An exposed protein strand poses a mixed chemical problem: its backbone offers hydrogen bonds, while the side chains around it may be oily or charged. On the target here, a bacterial DUF2750 domain-containing protein, such a strand lay among aromatic rings and acidic loops.

The target sequence was: MPYRMNEKQFDAVLALDGFDRYDYFVSKSKVADWELLWGVKSDDGWLVPVASEEFDYFPLWPHPEYAQKIVDENFPGHRATEISLEELLEHWLPLFEKSQAKVAVFPDREWTFWCIEPQSLKEELLNEMARYL

The starting minibinder, of 83 residues, was: MLSRKQIREEAEEAWRRAIARRPDARPVRLKANDGDDEALALQLPDGRYIVFRVEFLRSGRPIVIEELIDPDEAARRYNILDQ

Backbone model:
């Protein structure tokens, strides 16, 4: 997956609402690019910055440039860090389910995101992959 | 520091943009069963709801979360206000 995107495409996707950014994440970032997804890390570990009493909301982005730009603006000192699609589906999503965590899909500059349960995200990604078989 | 009104206005702005993008969805206001808080939602043709609600970063800054919930979950969490 390329680290660099067309500037107009970058801005246009980032300006979408949460539902359309989620759709981009699952469908338009494409099955061919599903090898890698991105969270953000510091020396203290993965960034999970929403203060909720009931759930953690683990952020994921479809491209490191989105993750890095958003985190630089909101939480400096963090780095976009890859998670393979296989690792996400087989390890992370099951772990989130057990750990009372949800996925914060594609936070924008205001940290607005699409919230989805781990098992639902796994099913939608698997369904999307099946469309190309 | 944002007031409750300002926080609700941020969620309402996101909701109105989503309404404009989704003519097949029905705008709905929901009232939380455990209080006086209202949530803004769109009901999709299949009966599920996109709910727009506010959470907070650790800094205290409000953010908007969009969440898809099914009708049974909506009934557990909310009463539907005027439709």
């Amino acid at each position: 997956m390329p680290y660099r995107m067309n500037e107009k495409q970058f801005d246009a996707v980032l300006a979408l609402d949460g539902f359309d950014r989620y759709d981009y994440f699952v469908s338009k970032s494409k099955v061919a690019d599903w090898e890698l997804l991105w969270g953000v890390k510091s020396d203290d570990g993965w960034l999970v910055p929403v203060a909720s009493e009931e759930f953690d909301y683990f952020p994921l982005w479809p491209h490191p440039e989105y993750a890095q730009k958003i985190v630089d603006e909101n939480f400096p000192g963090h780095r976009a860090t890859e998670i393979s699609l296989e690792e996400l589906l087989e390890h992370w999503l099951p772990l989130f389910e057990k750990s009372q965590a949800k996925v914060a899909v594609f936070p924008d500059r205001e940290w607005t995101f699409w919230c989805i349960e781990p098992q639902s995200l796994k099913e939608e990604l698997l369904n999307e992959m099946a469309r190309y078989l | 520091m944002l007031s409750r009104k300002q926080i609700r206005e941020e969620a309402e702005e996101a909701w109105r943009r989503a309404i404009a993008r989704r003519p097949d969805a029905r705008p709905v206001r929901l009232k939380a069963n455990d209080g006086d808080d209202e949530a803004l939602a769109l009901q999709l043709p299949d009966g599920r709801y996109i709910v727009f609600r506010v959470e907070f970063l650790r800094s205290g800054r409000p953010i908007v979360i969009e969440e898809l919930i099914d009708p049974d979950e909506a009934a557990r969490r909310y009463n539907i206000l005027d439709q």

The binder's fourth strand paired with the target backbone at F113 and C115, its third strand ran beside the target's P49 to A51 loop, and its first helix approached target D17 and D20. All structures and binding effects described here, however plausible, were predicted rather than measured. Each design was made from the best one so far, called the template, and compared with it.

The first design carried A18->T + I65->V. Binder A18, in the first helix, grazed target D17, while I65, in the fourth strand, rested against target Y57, F113 and C115. Computed binding went up, and this design became the template. T18 packed against target D17. V65 kept target F113 and C115 but released Y57, which now hydrogen-bonded to binder E55. The smaller valine may have made room for that bond, although either substitution could have supplied the gain.

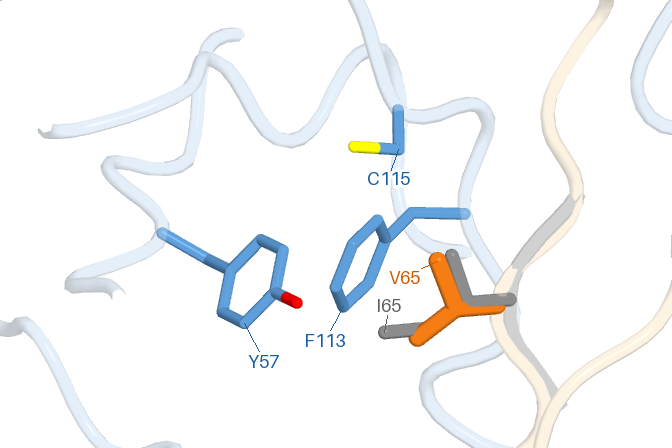
I65->V is shown with the old side chain in gray, the new one in orange, and target Y57, F113 and C115 in blue. These views use one predicted model apiece and draw its polar contacts as dashes; the text follows the consensus of the predictions, so the two can differ.

Next came T18->S + Y49->L. Binder T18 lay against target D17, whereas Y49, in the third strand, had no lasting contact with the target. The calculation favored the pair, and both were carried forward. S18 added a hydrogen bond to target D17, and L49 stayed out of contact. A small hydroxyl plausibly suited the carboxylate, though its effect was not isolated and some contacts elsewhere were lost.

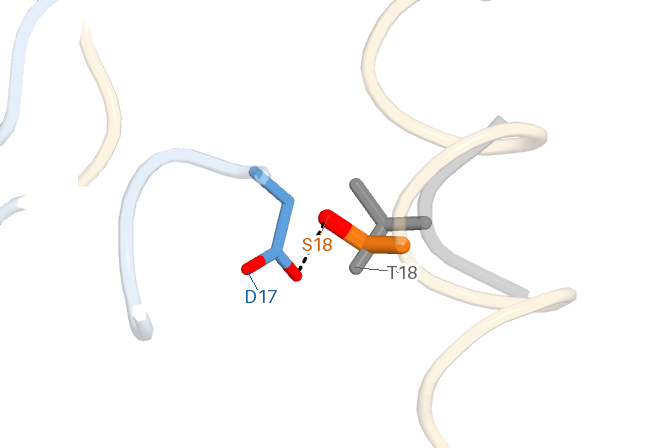
T18->S is shown beside target D17.

In R22->V + E55->F, the binder's loop arginine had formed salt bridges with target D17 and D20 and touched F19, and its third-strand glutamate had hydrogen-bonded to target Y57. Computed binding fell sharply. No reliable bound arrangement emerged, so the new contacts were unknown. Neither nonpolar replacement could have supplied the former polar interactions, which may explain the loss.

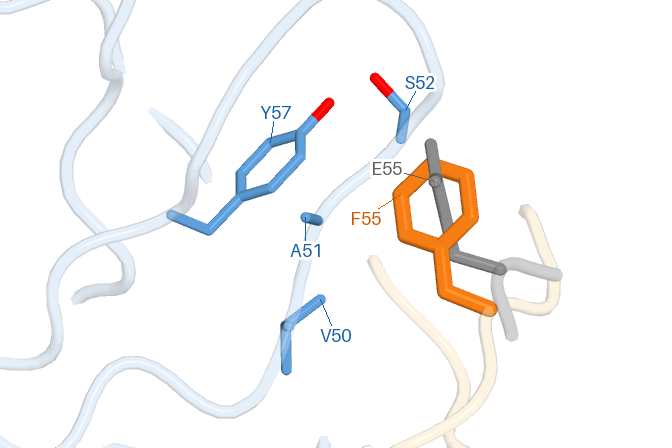
E55->F is shown with target V50, A51, S52 and Y57.

The substitutions L57->I + R58->Y altered the end of the third strand and the adjoining loop. Binder L57 had contacted target P49, V50 and F75, and R58 had brushed target P49 and A51. This design was strongly disfavored by the calculation. Yet I57 additionally reached target W111, and Y58 made a backbone hydrogen bond with target P49. The contacts did not explain the result.

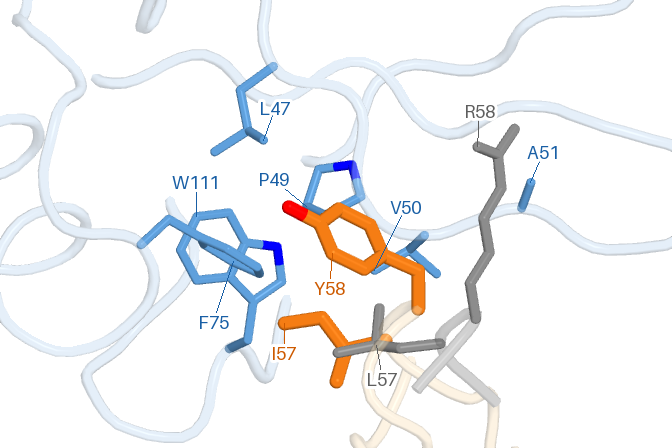
L57->I + R58->Y is shown among target P49, V50, A51, F75 and W111.

The design E10->R + A14->K + L42->N changed the first helix and second strand. Binder A14 had only grazed target T112, and E10 and L42 had no steady target partners. The combination was predicted to strengthen binding and became the template. On the helix, R10 lay against target E110, and K14 formed salt bridges with target D108 and E110 while packing against T112. Binder N42 remained out of contact. Positive charge facing this acidic loop was the likely benefit, although the substitutions were not tested separately.

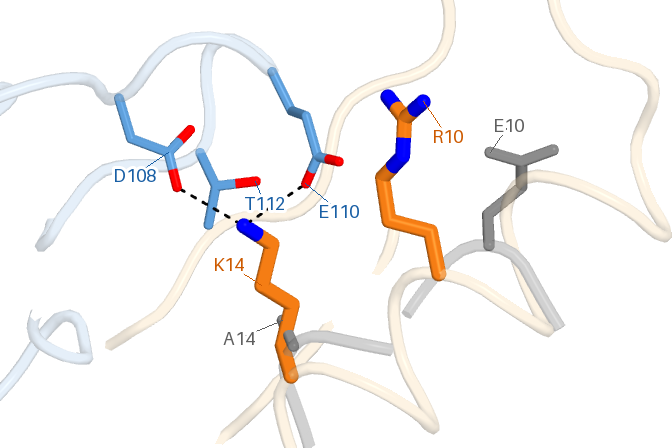
A14->K + E10->R is shown with target D108, E110 and T112.

In R53->D + E66->R + L68->R, third-strand R53 had lightly touched target Y57 and C115. On the fourth strand, binder E66 had paired with the target backbone at F113 and C115, hydrogen-bonded to the backbone of target G18 and, like binder L68, leaned on target W114. Computed binding dropped steeply, and the binder could not be placed with confidence. Arginine probably could not replace glutamate as a hydrogen-bond acceptor, though the other charge changes may also have mattered.

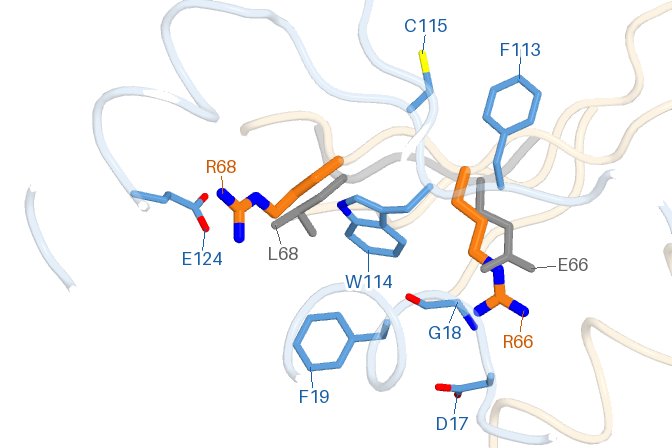
E66->R + L68->R is laid onto the template's pose, near target G18, F19, F113, W114 and C115.

Another design combined R58->K + R61->F + E66->N. Binder R58 had shared a backbone hydrogen bond with target V50, fourth-strand R61 had bonded to target N74, and E66 had reached target G18. The calculation disfavored it. K58 gained a salt bridge with target E54, and F61 packed against target N74, F75 and W111. N66 preserved the strand pairing, but the hydrogen bonds to target G18 and N74 were gone, perhaps outweighing the additions.

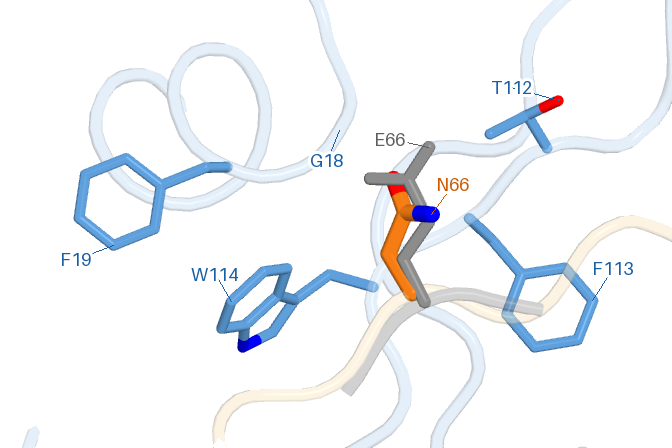
E66->N is shown with target G18, F19, T112, F113 and W114.

The pair K14->I + R58->P replaced the lysine that bridged target D108 and E110 and the arginine whose backbone bonded to target V50. It was predicted to weaken binding greatly. I14 merely skimmed target T112, and P58 touched target V50 without the hydrogen bond. Isoleucine has no charge and proline no backbone NH, so both could have contributed.

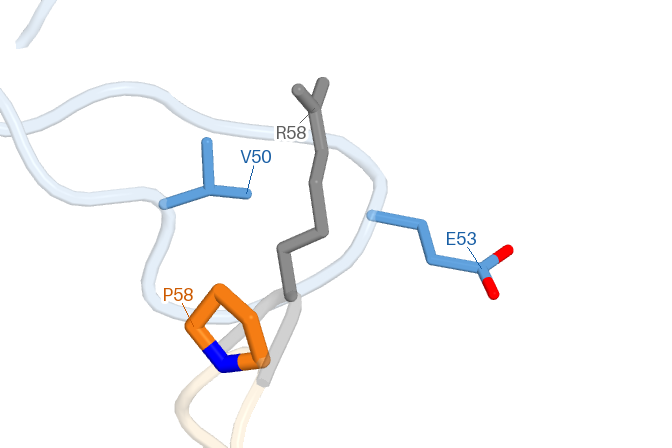
R58->P is shown near target V50 and E53.

In K14->Q + L57->I, the same lysine was exchanged along with the leucine resting on target P49. Computed binding went far down. Q14 made only glancing contact with target T112, and I57 shifted to target F75. Neutral glutamine could not retain the salt bridges, a plausible cost, but I57 had also appeared in an earlier disfavored design.

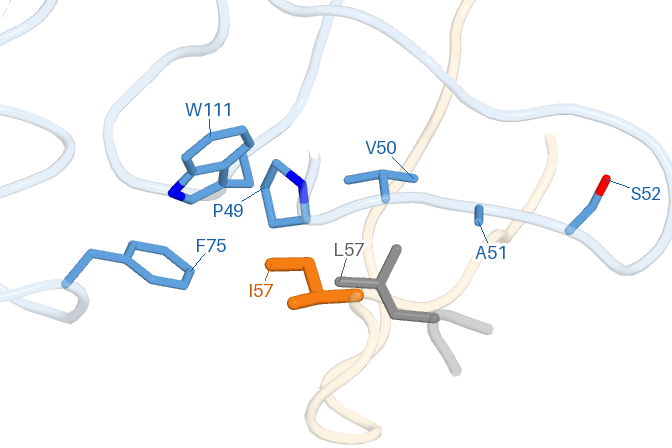
L57->I is shown among target P49, V50, F75 and W111.

The substitutions I50->R + I63->R involved the third and fourth strands, where binder I50 had packed against target F19 and W114, and I63 against target W111 and F113. The calculation disfavored them heavily and gave no trustworthy placement of the binder. Burying charged groups where compact hydrocarbons had covered aromatic rings was probably costly.

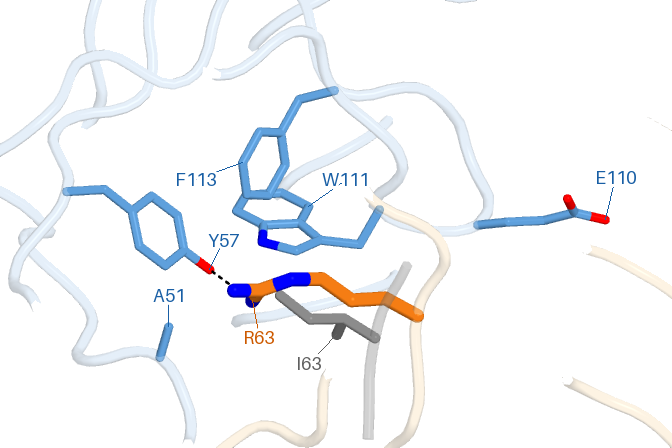
I63->R is shown with target Y57, E110, W111 and F113.

With I50->F + E67->I, the isoleucine beside target F19 and W114 changed together with a fourth-strand glutamate that touched target C115. A large fall in computed binding followed. The binder adopted a different pose, with F50 just reaching target V48 and S99, and I67 lying against target D44, G45 and L47. The bulkier ring may not have fitted the original site, but the rearrangement obscured each substitution's role.

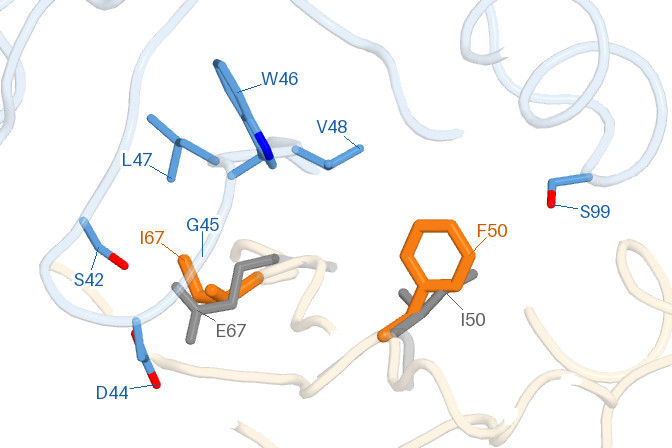
E67->I + I50->F is shown with the old binder laid onto the new pose, near target D44, G45, L47, V48 and S99.

The design K14->Y + L57->Y put tyrosines in place of the lysine paired with target D108 and E110 and the leucine on target P49. It was predicted to weaken binding substantially. Binder Y14 hydrogen-bonded to both acids, and binder Y57 contacted target P49, A51 and F75 and hydrogen-bonded to target W111, which lost its contact with binder I63. Neutral hydrogen bonds may have been a poor exchange for salt bridges, and the ring at position 57 may have displaced useful packing.

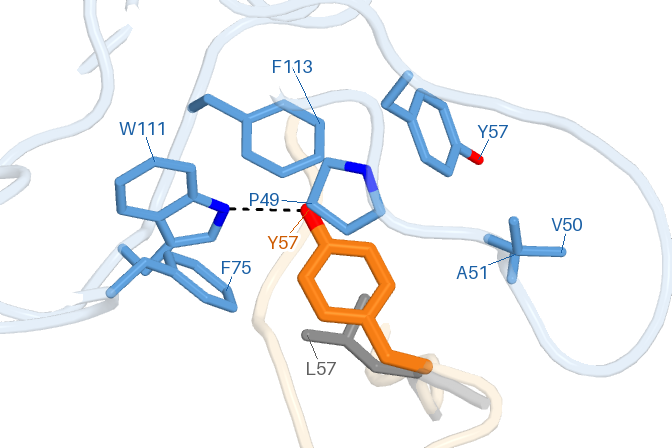
L57->Y is shown among target P49, A51, F75 and W111.

Both substitutions in I63->E + L68->I lay on the fourth strand, where I63 had covered target W111 and F113, and L68 had met target W114. Computed binding declined markedly. E63 retained only target F113, while I68 still touched target W114. As with arginine at position 63, charge probably suited this aromatic patch poorly, although a cost from I68 could not be excluded.

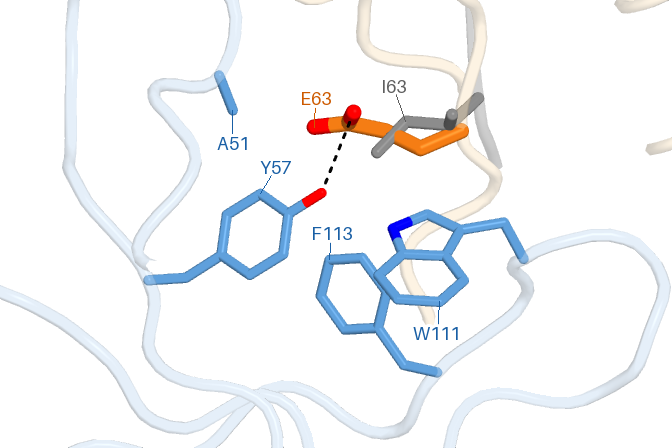
I63->E is shown with target A51, Y57, W111 and F113.

In R22->F + V65->I + L68->Y, binder R22 had bridged target D17 and D20, V65 had sat on target F113 and C115, and L68 on target W114. The set was strongly disfavored by the calculation. F22 touched target F19 without salt bridges, I65 traded target C115 for Y57, and Y68 stayed on target W114. Binder F56 also lost its hydrogen bonding to target S52. The missing charge pairs were a likely cause, possibly compounded by the extra bulk at position 65.

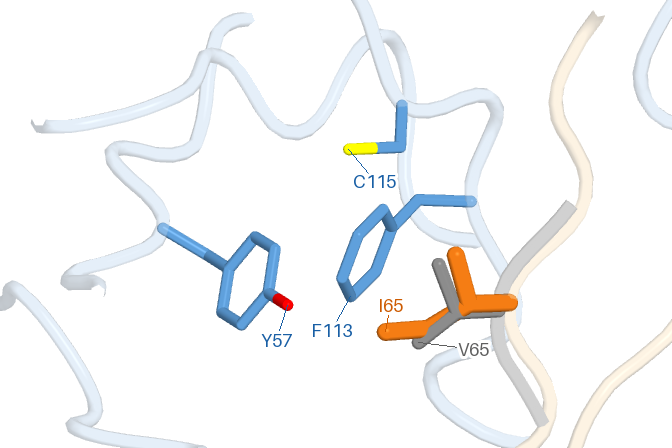
V65->I is shown beside target Y57, F113 and C115.

The pair K14->R + E66->D altered side-chain length at the binder's contacts with target D108 and E110 and with target G18, respectively, while keeping both charges. Computed binding went down sharply. R14 kept the salt bridges but came near the target's own positive R21. D66 maintained strand pairing but lost target G18 and T112. Aspartate was probably too short, and repulsion at position 14 may have added to the penalty.

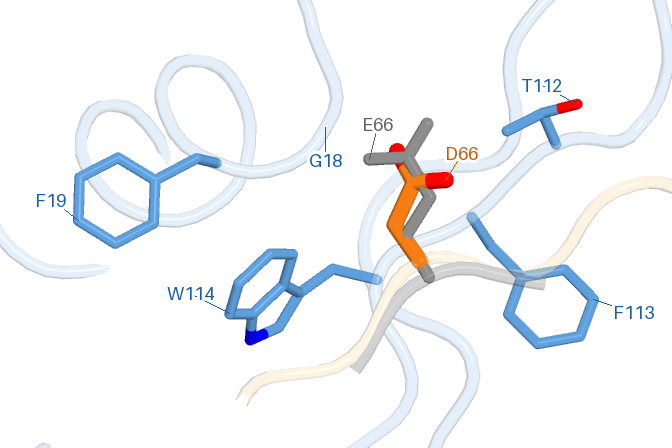
E66->D is shown with target G18, F19, T112, F113 and W114.

In R22->H + V65->D, the arginine paired with target D17 and D20 and the valine on target F113 and C115 were replaced. This was predicted to weaken binding. H22 retained only target F19, while D65 kept the valine's partners and hydrogen-bonded to target Y57. That bond presumably could not repay the lost salt bridges and the placement of a carboxylate in nonpolar surroundings.

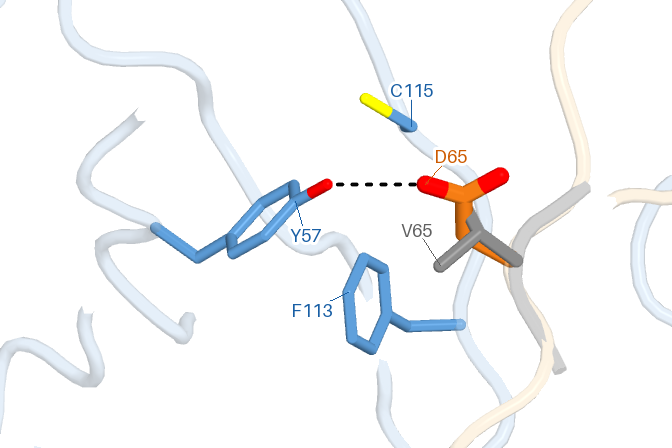
V65->D is shown beside target Y57, F113 and C115.

The best design overall was therefore the fifth, which differed from the start by E10->R + A14->K + A18->S + L42->N + Y49->L + I65->V. Its computed binding was far above that of the starting binder, and its interface was predicted with confidence.

Its sequence was: MLSRKQIRERAEEKWRRSIARRPDARPVRLKANDGDDEALANQLPDGRLIVFRVEFLRSGRPIVVEELIDPDEAARRYNILDQ

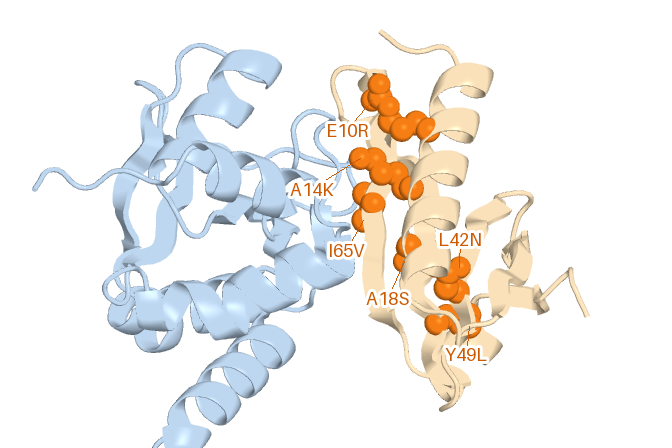
The whole final complex is shown with the target in pale blue, the binder in pale orange, and side chains that differ from the start as orange spheres.

Taken together, the predictions favored a binder whose fourth strand paired with target F113 and C115, with glutamate at binder position 66 long enough to reach the backbone of target G18. They favored aliphatic side chains over the target's aromatic surface: binder I50 and L68 against target W114, I63 against target W111 and F113, and a small V65 against target F113 and C115. Around this core, binder K14, accompanied by R10, faced the target's acidic D108 and E110, while binder R21, R22 and the hydroxyl of S18 met target D17 and D20. Binder L57 and the backbones of F56 and R58 held the target's P49 to S52 loop.

The calculation disfavored designs that removed positive charge at binder positions 14 or 22, introduced charge at 50, 63, 65 or 68, shortened or reversed the charge of E66, replaced L57, or put proline at 58. Because substitutions always came in groups, these preferences remained inferences. They suggested that matching charge, reach and shape mattered more to predicted binding than simply adding contacts.